Researcher: Which surface does this 76-residue minibinder cover on its target, a HIT domain-containing protein from Pseudomonadota?

The target sequence is: MIDACCPLCDLDEKSGLWANKDCLVVSAQAAGVGTICRVVWRNHVREMSDLGPTERCAFMDTVFAVEAAMRRHGRPVKMNLASLGNLVPHLHWHVIPRYEDDAYFPDAIWAAARRPGAEHLLSDELLRGALCEVLGQPPKSRL

The starting binder is: GLTRAEQRKLSREARNAINIFKRYQRQGLLTKQDIANLAAAKVALARGDFAVLKPVHDKMFASYQKIQQKLIRQLQ

This is the structural model for those sequences.
């Protein structure tokens, strides 16, 4: 299901890091943190419990693959996983590497900043390679 | 006066703030006062003038918090 007013319904998969028929992985730069990733369910579904058990497992396997890729290349002190959606109620997970010198540590990145923060950047190319190693090449799309 | 440990912490945070402000300047996010504070912070840090650096850094941090809160909301 696609909602024309939802910014996550219209994401261009060609600009993403990895995709399959069900979900898309994209990166972003979070001010005061650096590179984060989002794992987005393609259809406009609001909650994890709206997915069937097989879909939930596959979605979280993708989230965990992104977490592993960012741990390997970023070496953060901790990973944060968050599925919020109060502003954009389209199911997605934030995958956020955390460092003691980021702007927010030990608080969540949506809290008030504690310091200017070092921004820890990760290459989209490195992340794409790591995701393909864990998840395989993106499969062809199906309707 | 600041202790040596406090001076080292201020120096690290000021370097980070300067780097962030340079990026925000390229994105058109800084006010004229922010640009002036950026220039003053670079000079004060290079000279090790912590009496000037501290208050300039505090002004930069207040502005940075406002800009950053706006940007971080866009990630939801």
């Amino acid at each position: 299901m696609i909602d024309a007013c939802c910014p996550l319904c219209d994401l261009d998969e060609k600009s993403g890091l990895w995709a399959n028929k069900d979900c898309l992985v994209v990166s972003a730069q979070a001010a005061g943190v650096g590179t984060i990733c989002r794992v987005v369910w393609r259809n406009h579904v609001r909650e994890m419990s709206d997915l069937g058990p097989t879909e939930r497992c596959a979605f979280m396997d993708t989230v965990f693959a992104v977490e592993a890729a960012m741990r390997r290349h970023g070496r953060p002190v901790k990973m944060n996983l968050a599925s919020l959606g109060n502003l954009v109620p389209h199911l997605h997970w934030h995958v956020i590497p955390r460092y003691e010198d980021d702007a927010y540590f030990p608080d969540a990145i949506w809290a008030a900043a504690r310091r200017p923060g070092a921004e820890h950047l990760l290459s989209d190319e490195l992340l794409r390679g790591a995701l393909c190693e864990v998840l395989g090449q993106p499969p062809k799309s199906r309707l | 006066g600041l202790t040596r440990a406090e001076q080292r912490k201020l120096s690290r945070e000021a370097r980070n703030a300067i780097n962030i402000f340079k990026r925000y300047q390229r994105q058109g996010l800084l006010t004229k006062q922010d640009i002036a504070n950026l220039a003053a912070a670079k000079v004060a840090l290079a000279r090790g003038d912590f009496a000037v650096l501290k208050p300039v850094h505090d002004k930069m941090f207040a502005s940075y918090q406002k800009i950053q809160q706006k940007l971080i909301r866009q990630l939801q």

Modeller: It covers a stretch of loop and the neighbouring strands. Binder helices 1 and 3 flank target P116, and helix 3 continues past target A31, Y104 and W110. All the structures and binding effects here are computed, and only experiments could confirm them.

Researcher: What comes of changing the binder from Y to W at position 24 and Q to A at position 68?

Modeller: Predicted affinity increases greatly, making this the best design so far. W24 rests against target A31, which the tyrosine only grazed, while A68 gives up hydrogen bonds to target A31 and Y104. Binder N16 gains a hydrogen bond to the target P116 backbone as binder Y64 loses its own. The larger ring may help, but the changes cannot be credited separately.

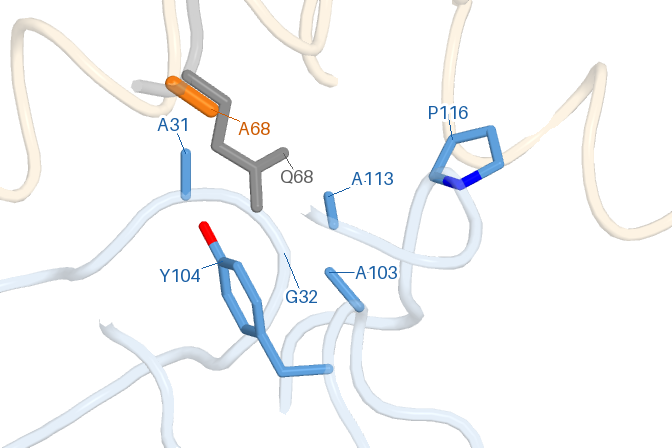
Q to A at position 68, with the old side chain gray, the new one orange, and target residues including A31 and Y104 blue. The close-ups each come from a single predicted structure, whose polar contacts are dashed; a bond that most other predictions lack is treated as absent in the text.

Researcher: Building on that, what about I to R at position 72?

Modeller: It comes out behind in the prediction. The isoleucine lies against target I109 and W110, whereas arginine hydrogen-bonds to target Y104 and the backbone from I109 to A111. Those bonds may not repay the cost of confining a long, charged side chain.

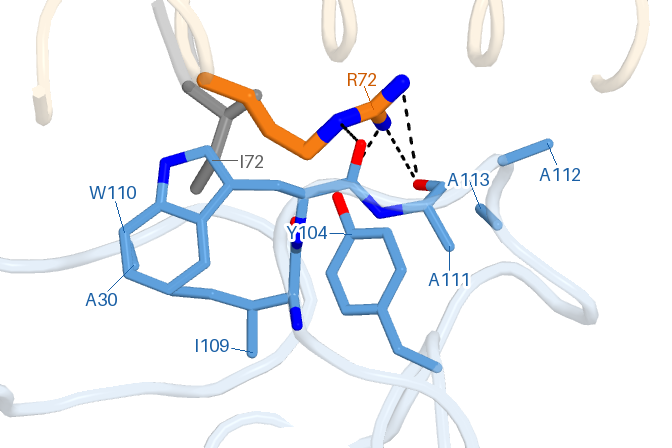
I to R at position 72, with target Y104, I109, W110 and A111.

Researcher: And I to N at position 72?

Modeller: This design is predicted to bind more tightly and becomes the best so far. N72 sits against target A30 and A31, hydrogen-bonds to the A31 backbone and Y104, and bonds through its own backbone to target W110. A short, neutral amide seems well suited to bridging these polar groups.

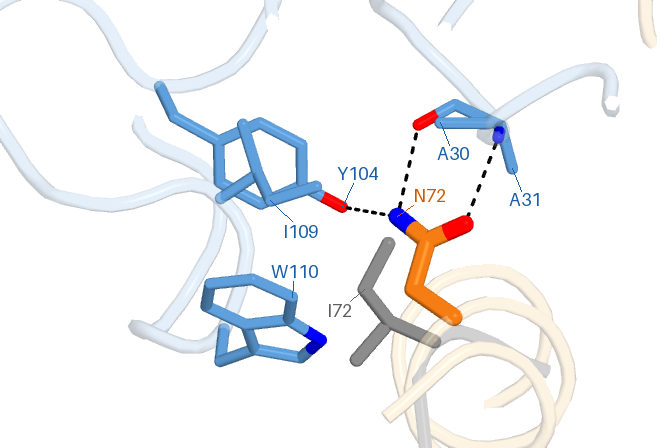
I to N at position 72, with target A30, A31, Y104 and W110.

Researcher: How about N to H at position 16 with A to V at position 17?

Modeller: Predicted affinity decreases. H16 hydrogen-bonds to the backbone of target P116 and G117 but loses the asparagine's contact with A118. V17 still meets target P116, while binder H57 no longer does. Extra bulk at either position may disturb the fit around the proline.

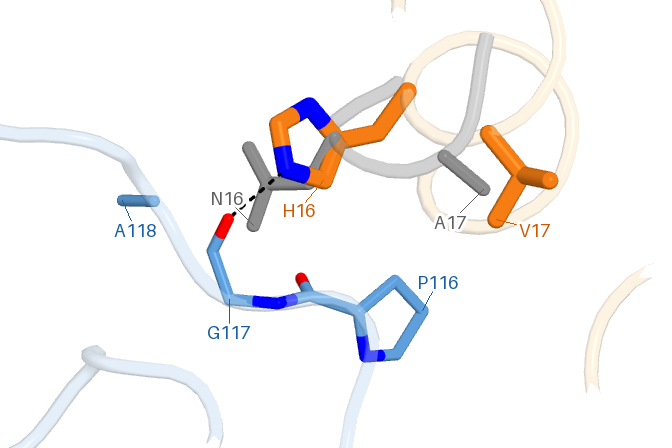
N to H at position 16 and A to V at position 17, with target P116, G117 and A118.

Researcher: E to Y at position 13, together with I to H at position 20?

Modeller: The pair is predicted to be tolerated, with no advantage, so it is not kept. Y13 reaches target R115 as well as P116. H20 trades contact with target A31 for hydrogen bonds to G32 and E119. The added contacts bring no evident benefit.

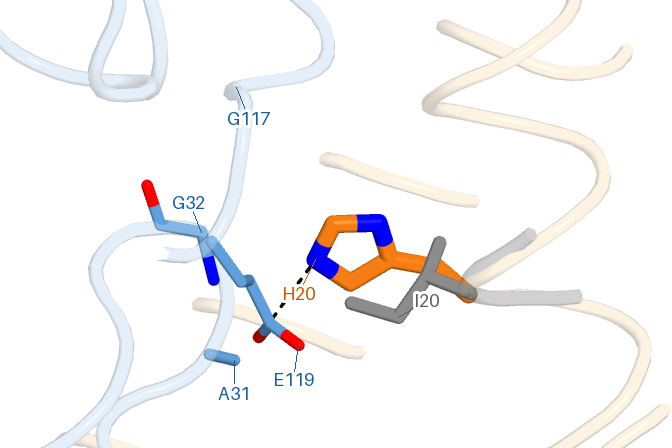
I to H at position 20, with target A31, G32 and E119.

Researcher: What does A to S at position 68 do?

Modeller: Predicted affinity is about the same, and A68 stays. Serine hydrogen-bonds to target Y104, which alanine only brushes. That bond may merely replace one with water.

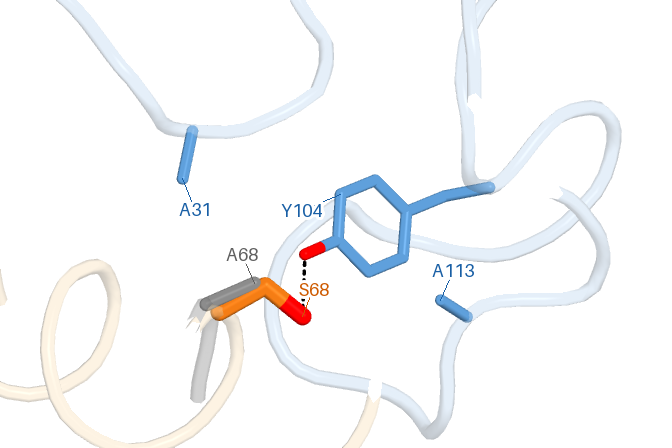
A to S at position 68, with target A31, Y104 and A113.

Researcher: What about Q to V at position 65 and N to L at position 72?

Modeller: That design is predicted to bind more weakly. V65 cannot make the glutamine's hydrogen bond to the target A113 backbone. L72 leans on target I109 and W110, abandoning the bridge between A31 and Y104. Either loss of polar bonding could be responsible.

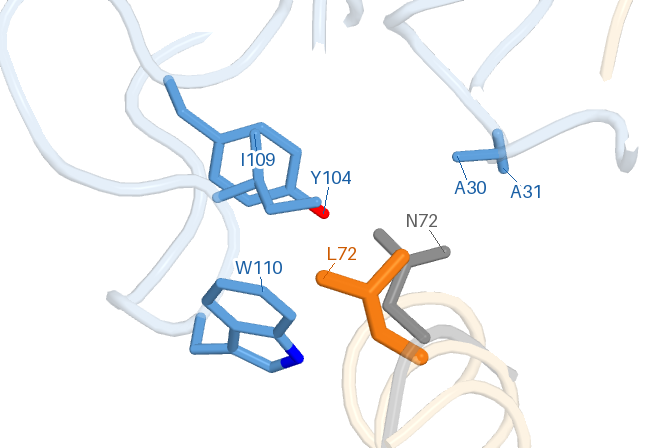
N to L at position 72, with target A31, Y104, I109 and W110.

Researcher: And E to D at position 13 with L to V at position 75?

Modeller: They come out behind in the prediction. D13 still touches target P116. V75 meets target R38, losing the leucine's contact with target A30 and its backbone hydrogen bond to H94. Binder N16 also loses its bond to target P116. Shortening either side chain may shift how the helices sit.

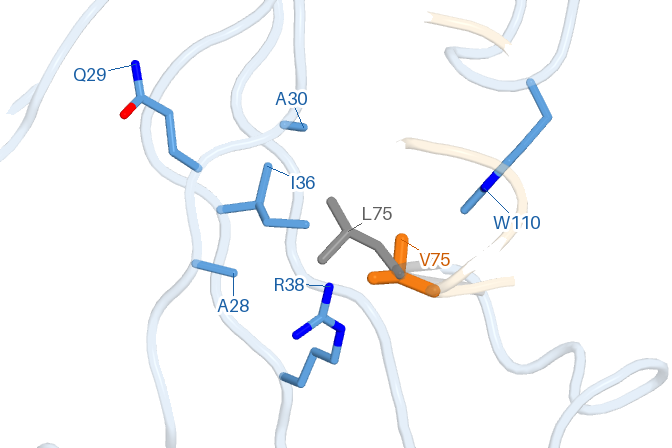
L to V at position 75, with target A30, I36 and R38.

Researcher: How do A to L at position 17 and R to V at position 73 fare?

Modeller: Predicted affinity decreases sharply. L17 remains against target P116, but binder N16 loses its close fit along target P116 to A118, suggesting crowding. V73 hardly reaches target L87, where the arginine rested, so both changes may contribute.

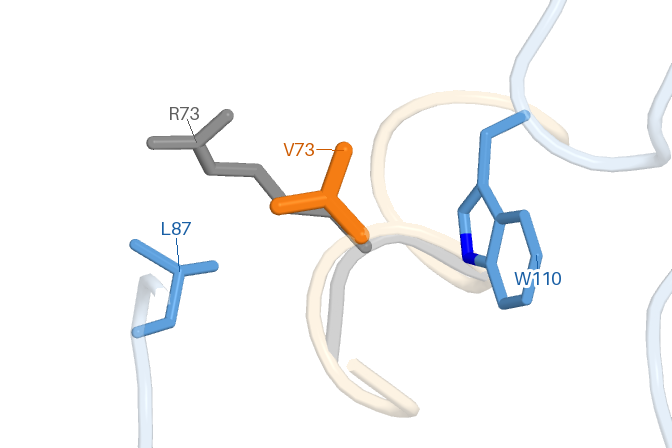
R to V at position 73, with target L87 and W110.

Researcher: What about L to K at position 75 alone?

Modeller: It is predicted to be severely damaging. Lysine hydrogen-bonds to the target Q29 backbone, but the leucine's contacts with target A30 and H94 disappear, and binder Y64 loses target A103 and G117. This spot appears to suit a nonpolar side chain with leucine's reach.

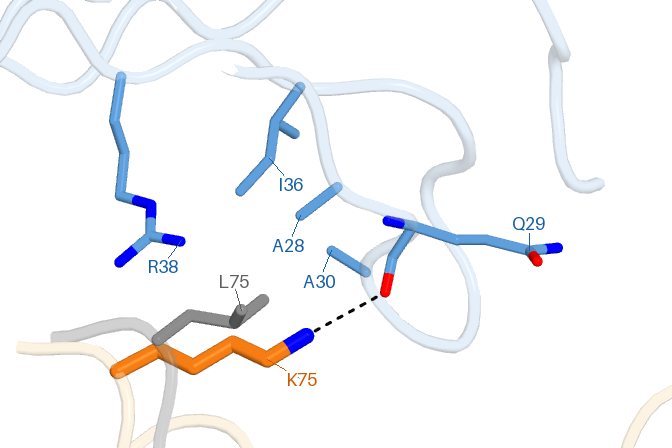
L to K at position 75, with target Q29, A30 and I36.

Researcher: And N to Y at position 72?

Modeller: The design comes out far behind in the prediction. Tyrosine keeps the contacts with target A30 and A31 but lacks the hydrogen bonds to Y104 and W110. Binder Y64 again loses target A103 and G117, so the large ring may displace the helix.

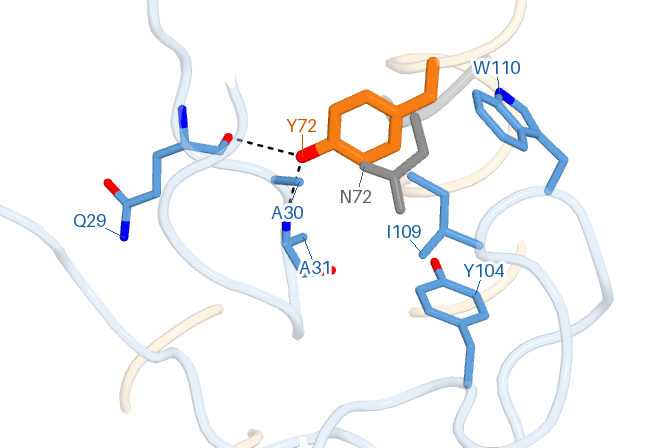
N to Y at position 72, with target A30, A31, Y104 and W110.

Researcher: What happens with N to D at position 72?

Modeller: It is predicted to bind much more weakly. Of the asparagine's contacts, only the hydrogen bond to target Y104 survives. Aspartate has nearly the same shape but is charged and has no side-chain hydrogen to donate, which probably prevents the bridge to the target A31 backbone.

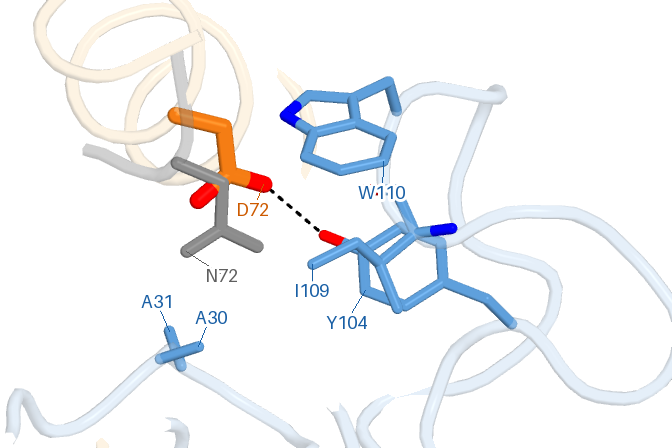
N to D at position 72, with target A31, Y104 and W110.

Researcher: E to Q at position 13?

Modeller: Predicted affinity is essentially unchanged, and E13 stays. Both side chains lie against target P116, suggesting that the negative charge matters little here.

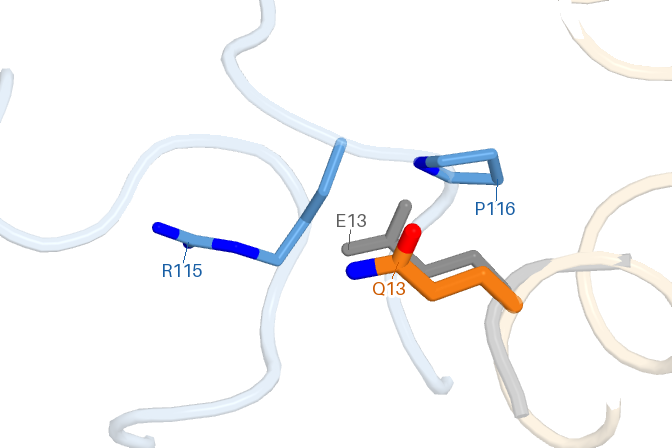
E to Q at position 13, with target R115 and P116.

Researcher: How about I to S at position 20 and R to K at position 23?

Modeller: The pair is predicted to be advantageous, and both enter the best design so far. K23 preserves the salt bridge with target E119. S20 only skims that residue, whereas isoleucine touched both it and target A31. The contacts do not explain the gain.

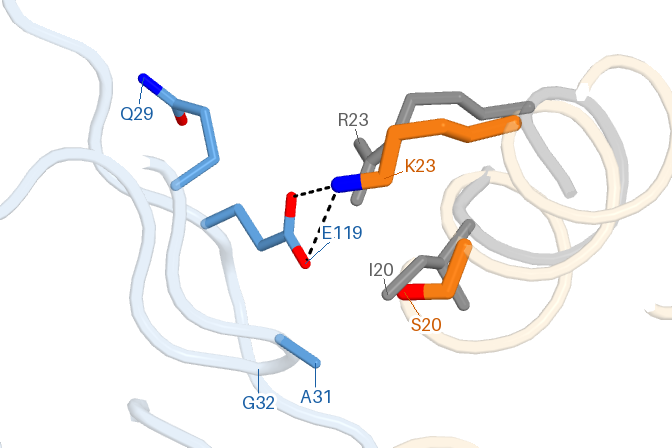
I to S at position 20 and R to K at position 23, with target A31 and E119.

Researcher: From there, what about N to I at position 16 and Y to M at position 64?

Modeller: Predicted affinity decreases steeply. I16 still lies along the target loop but cannot hydrogen-bond to the P116 backbone. M64 keeps target P116 while losing A103, A113 and the hydrogen bond to G117. Both polar anchoring and surface coverage seem to suffer.

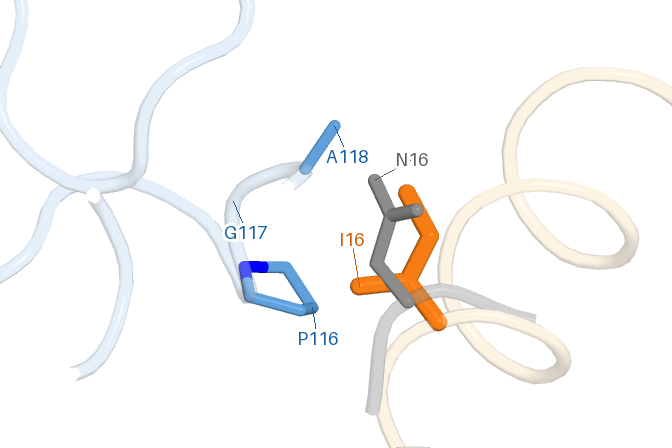
N to I at position 16, with target P116, G117 and A118.

Researcher: And N to I at position 16 with Y to F at position 64?

Modeller: This comes out behind the best design so far in the prediction, though by less. The same hydrogen bonds are missing, but F64 retains the tyrosine's contacts with target A103, A113 and P116. Only position 64 differs from the methionine design, so the aromatic ring appears to help.

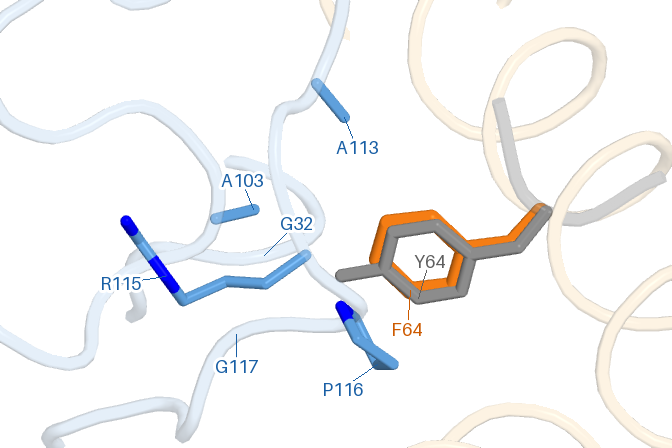
Y to F at position 64, with target A103, A113, P116 and G117.

Researcher: What comes of F to M at position 61 and Y to W at position 64?

Modeller: The design is predicted to bind more weakly. M61 keeps target R115 and P116 but loses A113 and R114. W64 extends to target A31 and G32 yet lacks the hydrogen bond to G117, and binder N16 loses its bond to target P116. The broader ring apparently cannot offset these losses.

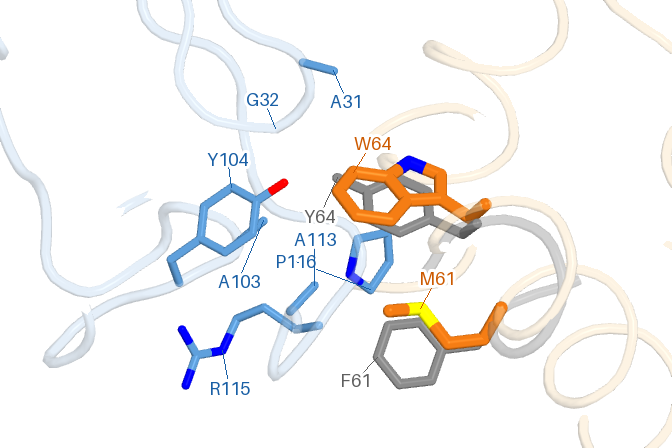
F to M at position 61 and Y to W at position 64, with target A31, A113, R115 and P116.

Researcher: K to L at position 23, along with R to D at position 73?

Modeller: They come out about level in the prediction and are not carried forward. L23 forfeits the salt bridge with target E119, and D73 only grazes target L87. Neither original contact seems essential, although opposing effects could cancel.

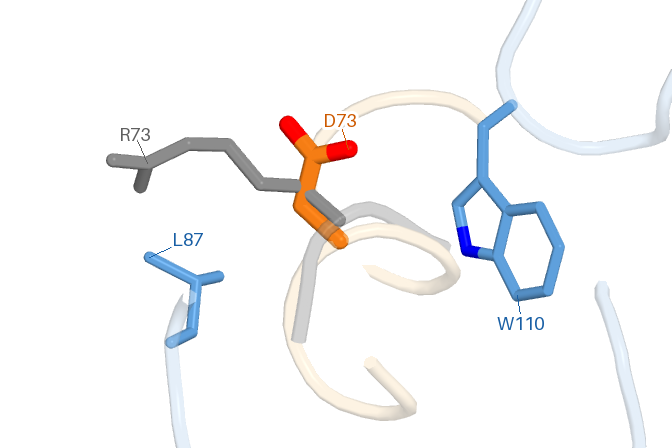
R to D at position 73, with target L87 and W110.

Researcher: And A to K at position 17 with R to N at position 73?

Modeller: The pair is predicted to be highly damaging. A17 and R73 touched target P116 and L87 respectively, but this design cannot be placed reliably, so its contacts are unknown. Since position 73 accepted aspartate in another pairing, I suspect the long, charged lysine beside target P116, though no design isolates it.

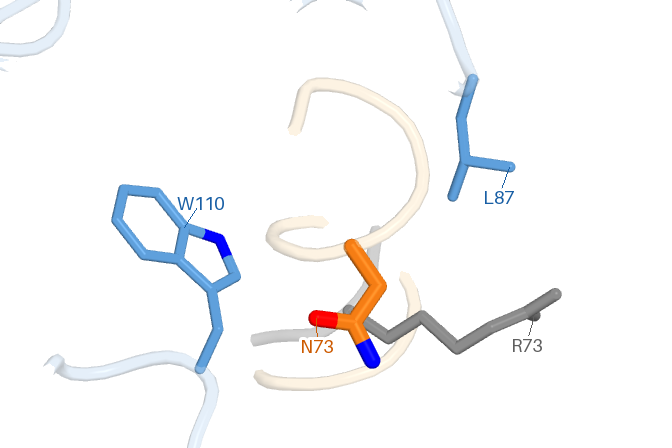
R to N at position 73, with target L87 and W110.

Researcher: Which design ranks highest overall?

Modeller: The one carrying S20, K23, W24, A68 and N72. It is predicted to bind far more tightly than the start, with a confidently modelled interface.

Its sequence is: GLTRAEQRKLSREARNAINSFKKWQRQGLLTKQDIANLAAAKVALARGDFAVLKPVHDKMFASYQKIAQKLNRQLQ

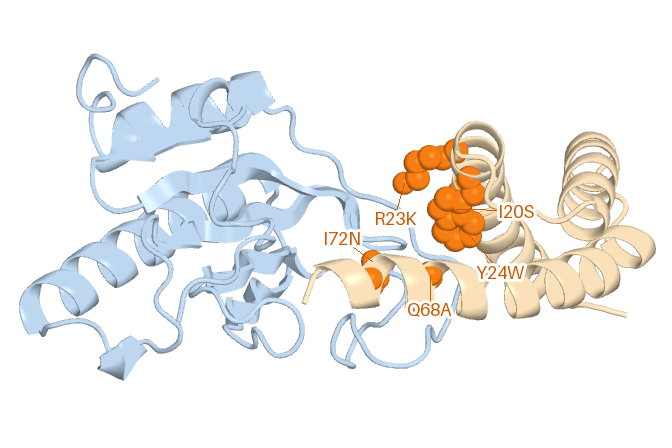
The whole final complex, with the target pale blue, the binder pale orange, and side chains that differ from the start as orange spheres.

Researcher: What does this target want from a binder?

Modeller: The predictions favor a close fit around target P116, with hydrogen bonds to that loop's backbone. On the binder, that means an amide at position 16, a small alanine at 17, phenylalanine at 61 and tyrosine at 64, which supplies both a ring and a hydroxyl. Those preferences rest on paired changes.

The evidence is more direct further along helix 3, where the predictions favor asparagine at 72, bridging target A31 and Y104, and nonpolar leucine at 75 against target A30. Binder W24 with A68, and S20 with K23, are favored as pairs, while positions 13, 23 and 73 appear more permissive.

The changes to avoid, as modelled, are added bulk at 17, loss of the hydrogen bonds from 16 and 64, lysine at 75, and charged, bulky or purely nonpolar side chains at 72.